# Substitutions in a nanobody modelled against a Gemmata RelE/ParE toxin

The target was a RelE/ParE family toxin from a type II toxin-antitoxin system of Gemmata. The site combined a loop, an exposed strand and neighbouring helical residues, mixing aromatic and proline surfaces with acidic side chains.

Target sequence: MSAVVSPAAQADTMAIALWYDQQPGRYGTAFNEAVRSAIRAISDAPRQFPPAEDAPTGREFREYFIERFQRRVIYQVRGEDVLVVAVIHSSRRPGAWHRNLPADPPSETT

Starting nanobody: DVQLQESGGGLVQAGGSLRLSCAASGSVSSFSYMGWWRQAPGKEREFVARIRRSGSPFLADSVKGRFTISIDSAENTLALQMNRLKPEDTAVYYCFAQLPQPYWGQGTQVTVSS

Folding the sequences together gives this model.
């Protein structure tokens, strides 16, 4: 199973890493490595991780939590495919990630 | 390396209660989630509840109001209090931990008789 990272999630990751590189400690590289490890774990077994607490109904969203950086890696399971849709801080309001969701593929319609 | 061991399963009549425990061996100082999943015969494994290290719980709709998840941070012990049990709660219950990689317990049988 392969994971695709949406443009929104890529932008999230880049912005966070740049921010960390401007802070004491310069943790941008470590953050990028944590995200890559999360994506690898998601790709290996996408149904192992819990549902996203604030997921909209009707679509399968799950989350990998990066404890060190307090980030939720939110992804959608689409049959055999995985789409990472957001990388957001755990303190963000519920549903902050909904506005950038890609549409479901048309072939998934009954 | 981490090993998870469930306990507290058994046979109970409908309406009864059970308390499951999960003890973690090895290094667990930085878990992301711990939680419970269950698998009934002929069905896929389904999510029951998880808790973050902060203590923030999240439970599946089918068990909200009946089940409570908690963690004893001093003992690194995860618990699931299951009240008002129904026959449809019959399953093997698995402990889960993200540390940051996933670990699973071997499961404990819960059987709810009508």

Nothing was measured at the bench: every structure was computed, and every effect was judged from the predicted interface. Numbering runs sequentially along each chain, not by an antibody scheme. All substitutions were in the binder, and each mutant was built on and compared with the reference, the best design up to that point.

## 1. Gln98Val/Pro102Arg

In CDR3, Gln98 lay against target Phe49 and Tyr64 and hydrogen-bonded to the Phe65 backbone, while Pro102 rested on target Gln48 and Phe49. The pair made predicted binding much weaker, leaving no reliable pose. Valine's side chain cannot form that hydrogen bond, and arginine may have crowded the target loop.

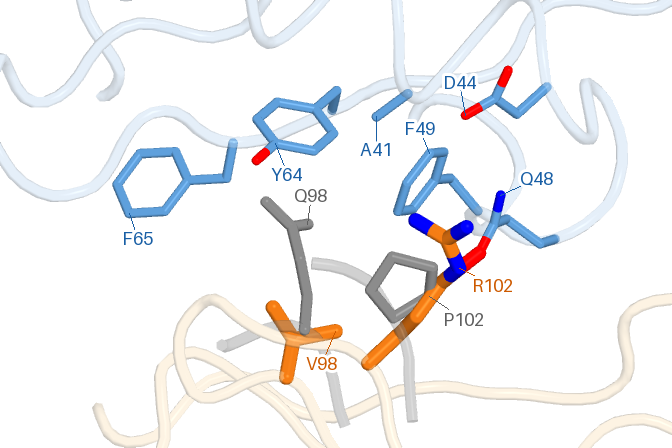
Gln98Val/Pro102Arg near target Gln48, Phe49, Tyr64 and Phe65, with old side chains gray, new ones orange and target residues blue. These views use one predicted model apiece and draw its polar contacts as dashes; the discussion ignores those that don't recur across predictions.

## 2. Ser30Ile/Phe31Thr

Both CDR1 residues only grazed target Glu67. With these substitutions, the prediction suggested, the binder may well bind less avidly. Ile30 found no steady partner, Thr31 still grazed Glu67, and binder Ser32 lost its hold on target Phe65. The damage was probably indirect, through the shape of CDR1.

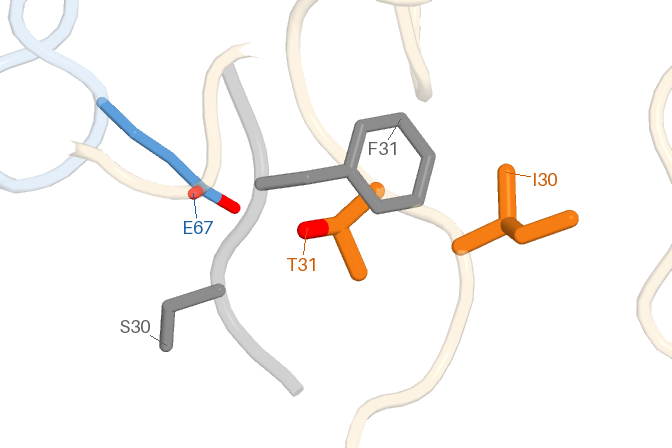
Ser30Ile/Phe31Thr beside target Glu67.

## 3. Phe58His/Gln98Phe

Phe58 in CDR2 covered target Pro51 and Glu53, and Gln98 reached the target's Phe65 backbone. The predicted effect was much weaker binding, and the model could not place the nanobody with confidence. Losing the Gln98 amide again was a plausible cause, though His58 may have contributed.

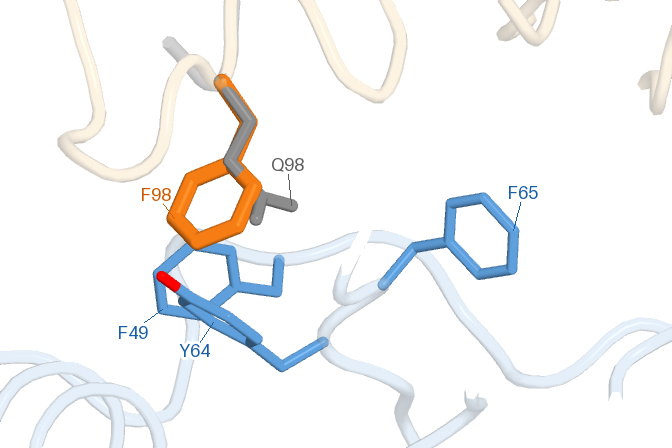
Gln98Phe laid onto the earlier design's pose, with target Phe49, Tyr64 and Phe65.

## 4. Arg53Lys/Gln101Arg

Arg53 in CDR2 formed a salt bridge with target Glu67, whereas Gln101 in CDR3 had no steady partner. Predicted binding improved, and this mutant became the reference. Lys53 still leaned on Glu67 but without the bridge, and Arg101 made no lasting contact. Binder Phe96 gained target Pro50, while binder Pro100 lost its backbone hydrogen bond to target Tyr64. These contacts did not clearly explain the gain.

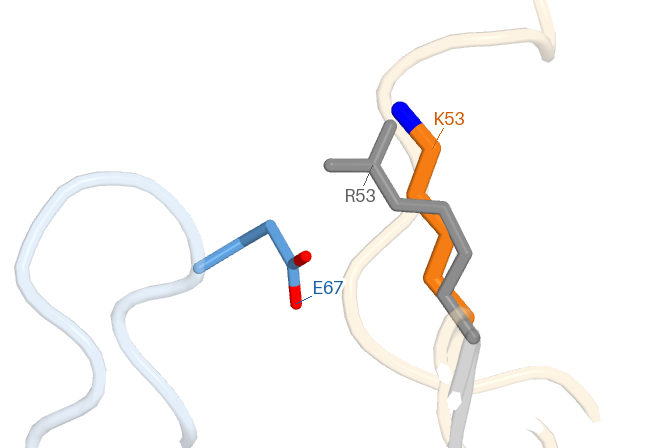
Arg53Lys beside target Glu67.

## 5. Tyr33Trp/Arg52Tyr

In the starting model, Tyr33 in CDR1 touched target Pro50, Glu63 and Phe65, and Arg52 in CDR2 paired with Glu63 and lay on Phe65. As I read the prediction, this was a large loss for binding, with no credible pose. It added bulk and removed a positive charge facing acidic residues; either could have been responsible.

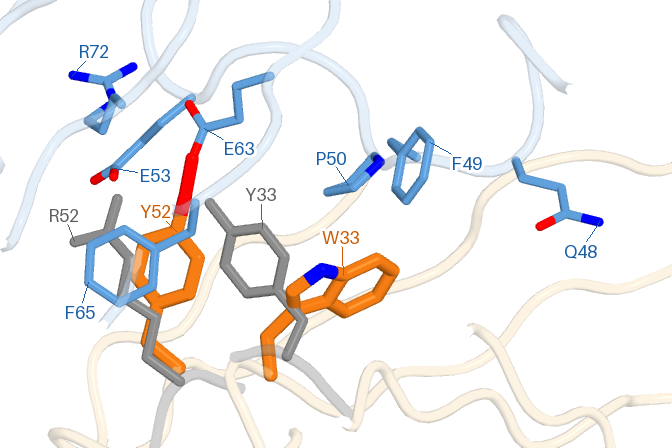
Tyr33Trp/Arg52Tyr among target Pro50, Glu53, Glu63, Phe65 and Arg72.

## 6. Phe31Gly/Pro100Val

Phe31 brushed target Glu67, and Pro100 in CDR3 brushed target Phe49 and Tyr64. The substitutions rendered the binder far less potent in predicted binding, and its placement became uncertain. Such light contacts could not account for that; perhaps both loops had become floppier.

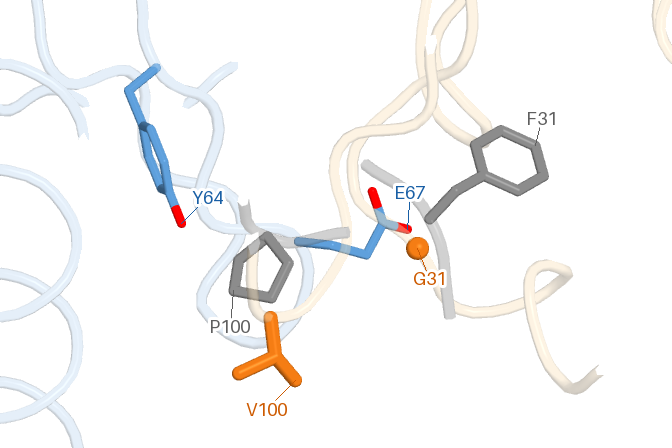
Phe31Gly/Pro100Val near target Tyr64 and Glu67.

## 7. Pro100His/Pro102Gly

Of these CDR3 prolines, Pro100 skimmed the target and Pro102 sat on target Gln48 and Phe49. Replacing them made computed binding stronger, and both substitutions were carried forward. His100 reached target Ser37 and Ala41, and the Gly102 backbone hydrogen-bonded to target Gln48. Framework Trp37 gained a hydrogen bond to the target's Pro51 backbone, while binder Ser32 let go of target Phe65. A freer CDR3 may have let the framework settle against the target loop.

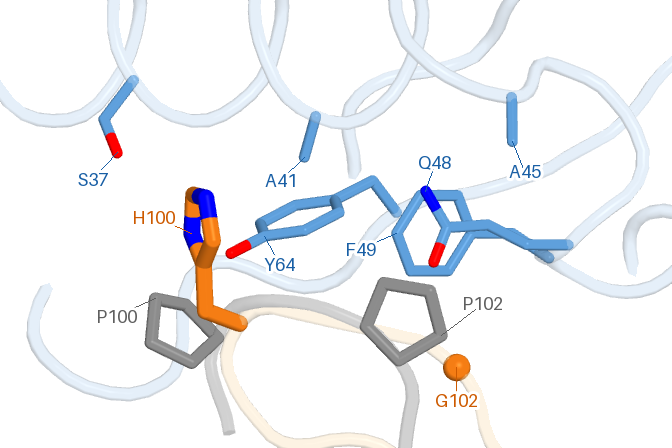
Pro100His/Pro102Gly with target Ser37, Ala41, Gln48, Phe49 and Tyr64.

## 8. Phe96Asn/Gly102Asp

Phe96 in CDR3 nestled against target Phe49 and Pro50, and Gly102 bonded to target Gln48. With this pair, the binder was expected to bind far less avidly, and no dependable pose emerged. Putting polar groups beside that nonpolar patch probably sacrificed hydrophobic packing.

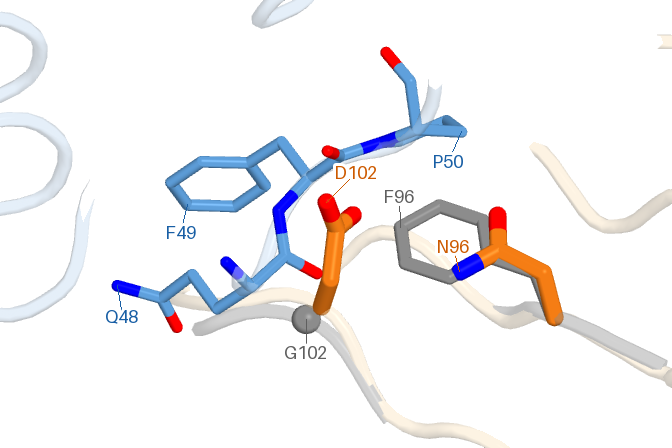
Phe96Asn/Gly102Asp laid onto the earlier design's pose, with target Gln48, Phe49 and Pro50.

## 9. Tyr33Met/Leu99Thr

Tyr33 now rested only on target Phe65, and Leu99 in CDR3 just reached target Tyr64. The expected effect was stronger binding, so this became the reference. Met33 lightly touched target Pro50 and Phe65, and Thr99 remained marginal. With no firm contact gained to explain it, I could only guess that flexible methionine fitted more easily than a rigid ring.

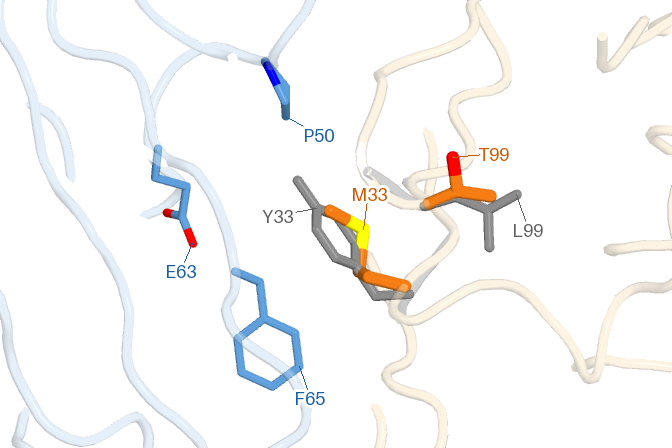
Tyr33Met/Leu99Thr with target Pro50, Glu63 and Phe65.

## 10. Ser32Ala/Phe58Arg

Ser32 in CDR1 lay against target Glu67, and Phe58 against target Glu53 and Pro94. Predicted binding held about level, and the reference was kept. Both new residues retained those contacts, and Arg58 added a salt bridge to Glu53. Binder Arg50 and Arg52 already paired with that glutamate, so another arginine may have had little to offer.

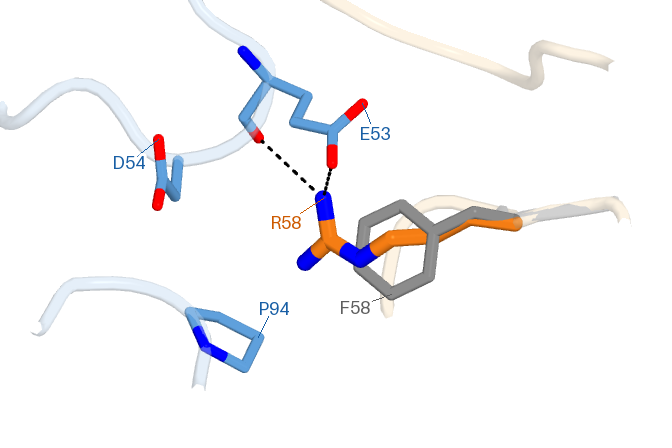
Phe58Arg near target Glu53, Asp54 and Pro94.

## 11. Arg52Leu/Gly102Pro

Arg52 bridged to target Glu53 and lay on Phe65, close to the like-charged target Arg72; Gly102 bonded to target Gln48. I read the modelled result as a loss for binding. Leu52 kept only Phe65, and Pro102 traded the hydrogen bond for packing on target Ala45, Gln48 and Phe49. Binder Phe96 also lost target Phe49. Together these losses apparently outweighed a new salt bridge from binder Lys53 to target Glu67.

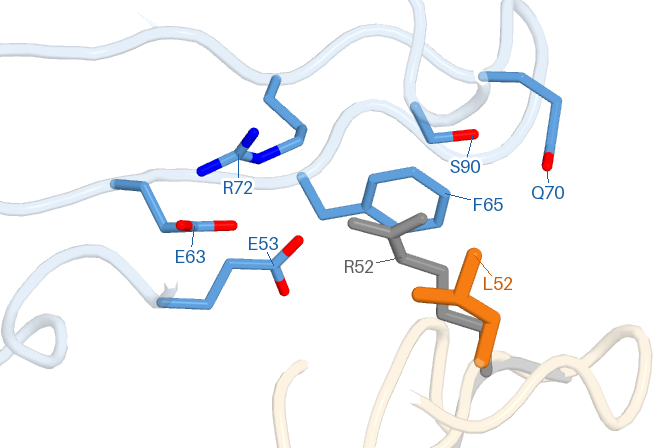
Arg52Leu among target Glu53, Glu63, Phe65 and Arg72.

## 12. Ser32Trp/Phe96Gln

Ser32 touched target Glu67, and Phe96 sat on target Phe49 and Pro50. The pair rendered the binder much less potent at binding in the prediction, with no trustworthy pose. A second polar replacement pointed to the importance of Phe96, although tryptophan may also have been too large for position 32.

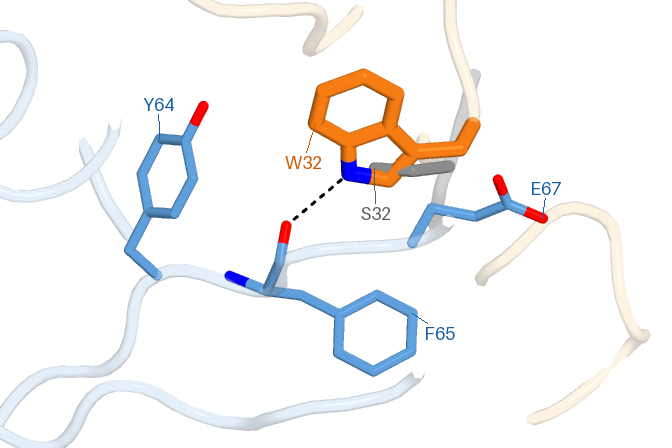
Ser32Trp beside target Tyr64, Phe65 and Glu67.

## 13. Arg52Trp/His100Leu

Arg52 paired with target Glu53, while His100 by now only skimmed target Ala41, Phe49 and Tyr64. These substitutions made predicted binding weaker. Trp52 spread over target Phe65, Ile66, Glu67, Gln70 and Ser90, and Leu100 stayed peripheral. However, the position 52 salt bridge was gone, binder Trp37 lost target Pro51, and binder Arg50 came near target Arg72. Broader packing seemingly did not repay those costs.

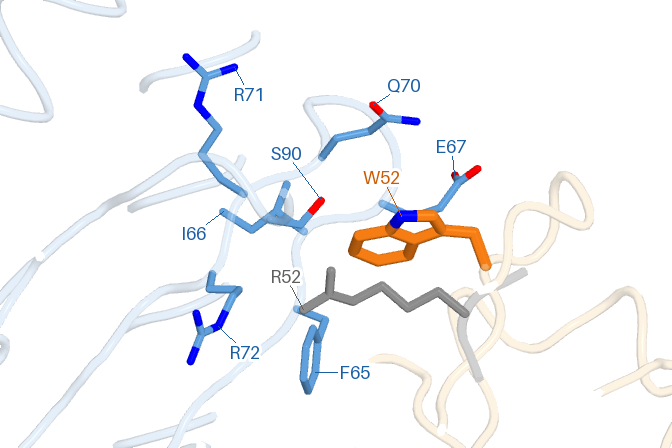
Arg52Trp with target Phe65, Ile66, Glu67, Gln70 and Ser90.

## 14. Arg50Tyr/Gly102Ser

Arg50 in CDR2 formed a salt bridge with target Glu53, and Gly102 bonded to target Gln48. The prediction indicated that this binder may well bind far less avidly, and gave no convincing pose. Tyrosine could not supply the charge, and even serine might have disturbed a backbone turn suited to glycine.

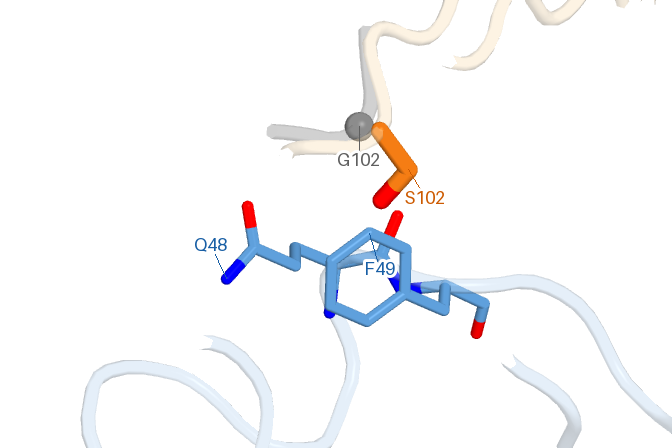
Gly102Ser laid onto the earlier design's pose, with target Gln48 and Phe49.

## 15. His100Leu/Gly102Met

His100 sat at the edge of the interface, and Gly102 held target Gln48 through its backbone. The computed effect was much weaker binding, and the pose shifted. The Leu100 backbone bonded to target Tyr64 and Met102 lay on target Gln48 and Phe49, but the Gly102 hydrogen bond vanished, as did that from binder Trp37 to target Pro51. Methionine's bulk may have pushed the nanobody out of position.

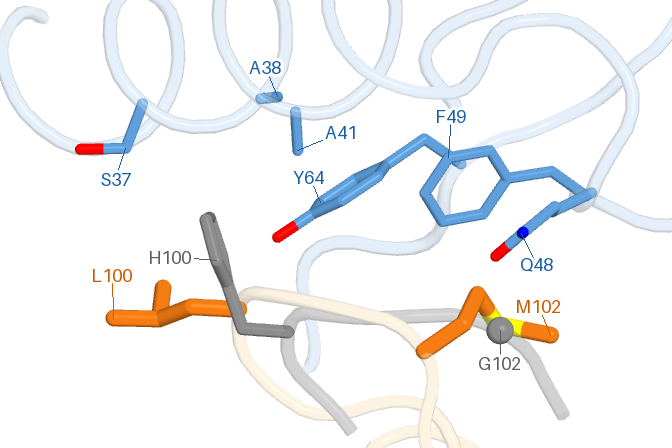
His100Leu/Gly102Met near target Ala41, Gln48, Phe49 and Tyr64.

## 16. Phe58Arg/Thr99Leu

Phe58 contacted target Glu53 and Pro94, and Thr99 grazed target Tyr64. Computed binding held roughly steady, and the reference stayed. Arg58 again bridged to Glu53 without evident benefit, and Leu99 remained marginal. That leucine could return so quietly suggested that Met33 had mattered more in mutant 9.

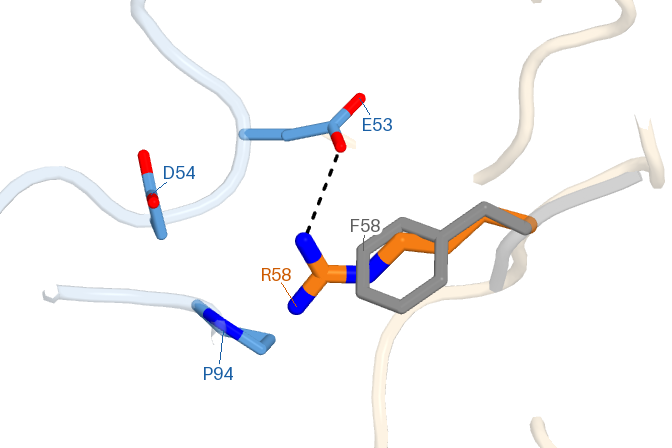
Phe58Arg with target Glu53, Asp54 and Pro94.

## 17. Met33Tyr/Gly102Pro

Met33 lightly touched target Pro50 and Phe65, and Gly102 bonded to target Gln48. To my eye, restoring the starting residues was a large predicted loss for binding. Both packed against the target, but the hydrogen bond disappeared and binder Phe96 lost target Phe49, as in mutant 11. That repetition implicated Pro102, with Tyr33 perhaps adding to the cost.

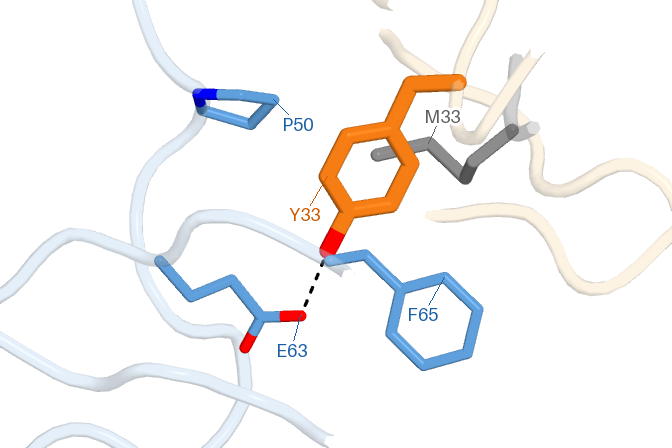
Met33Tyr beside target Pro50, Glu63 and Phe65.

## 18. Arg52Lys/Phe96Arg

Arg52 engaged target Glu53 and Phe65, and Phe96 covered target Phe49 and Pro50. The pair rendered the binder far less potent in modelled binding, without a reliable pose. Since lysine preserved the charge at 52, I suspected mainly the arginine placed against the nonpolar patch.

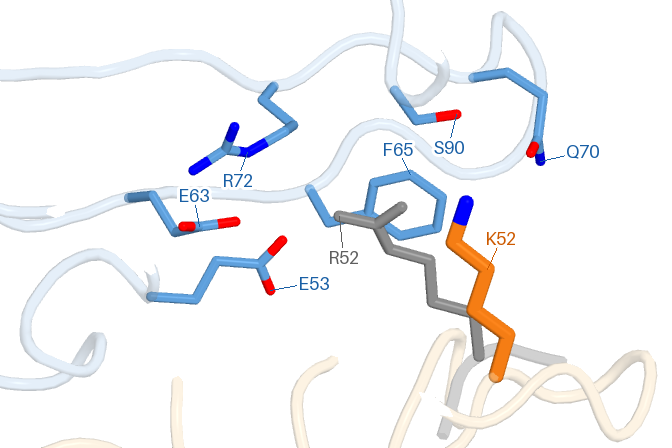
Arg52Lys laid onto the earlier design's pose, with target Glu53, Phe65 and Arg72.

## What the predictions favored

The best design was mutant 9, carrying Tyr33Met/Arg53Lys/Leu99Thr/Pro100His/Gln101Arg/Pro102Gly. It was predicted to bind far better than the start, with a confidently modelled interface.

Final nanobody: DVQLQESGGGLVQAGGSLRLSCAASGSVSSFSMMGWWRQAPGKEREFVARIRKSGSPFLADSVKGRFTISIDSAENTLALQMNRLKPEDTAVYYCFAQTHRGYWGQGTQVTVSS

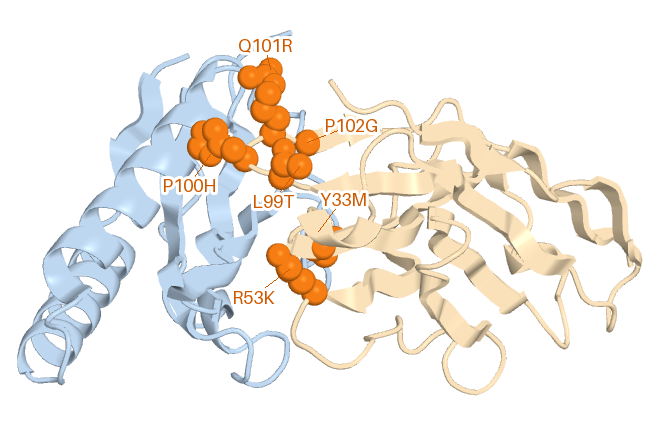
The whole final complex, with the target pale blue, the binder pale orange and side chains that differ from the start as orange spheres.

Because substitutions came in pairs, preferences at single positions remained inferences. The predictions favored aromatic cover for the target's Phe49–Pro51 loop, supplied by binder Phe96 and framework Trp37 and Trp104. They favored glycine at binder 102, whose backbone bonded to target Gln48, and glutamine at 98, which bonded to the target's Phe65 backbone. Target Glu53 was well served by binder Arg50 and Arg52.

Elsewhere on the binder, methionine appeared preferable to a large ring at 33, and Lys53 sufficed beside target Glu67. Position 58 accepted phenylalanine or arginine, 32 serine or alanine, and 99 threonine or leucine. His100 belonged to an improving pair, though it ended up making little contact.

The predictions argued against polar or charged residues at binder 96, hydrophobic ones at 98, any side chain at 102, removing the charge at 50 or 52, and disturbing Phe31, however lightly it touched the target.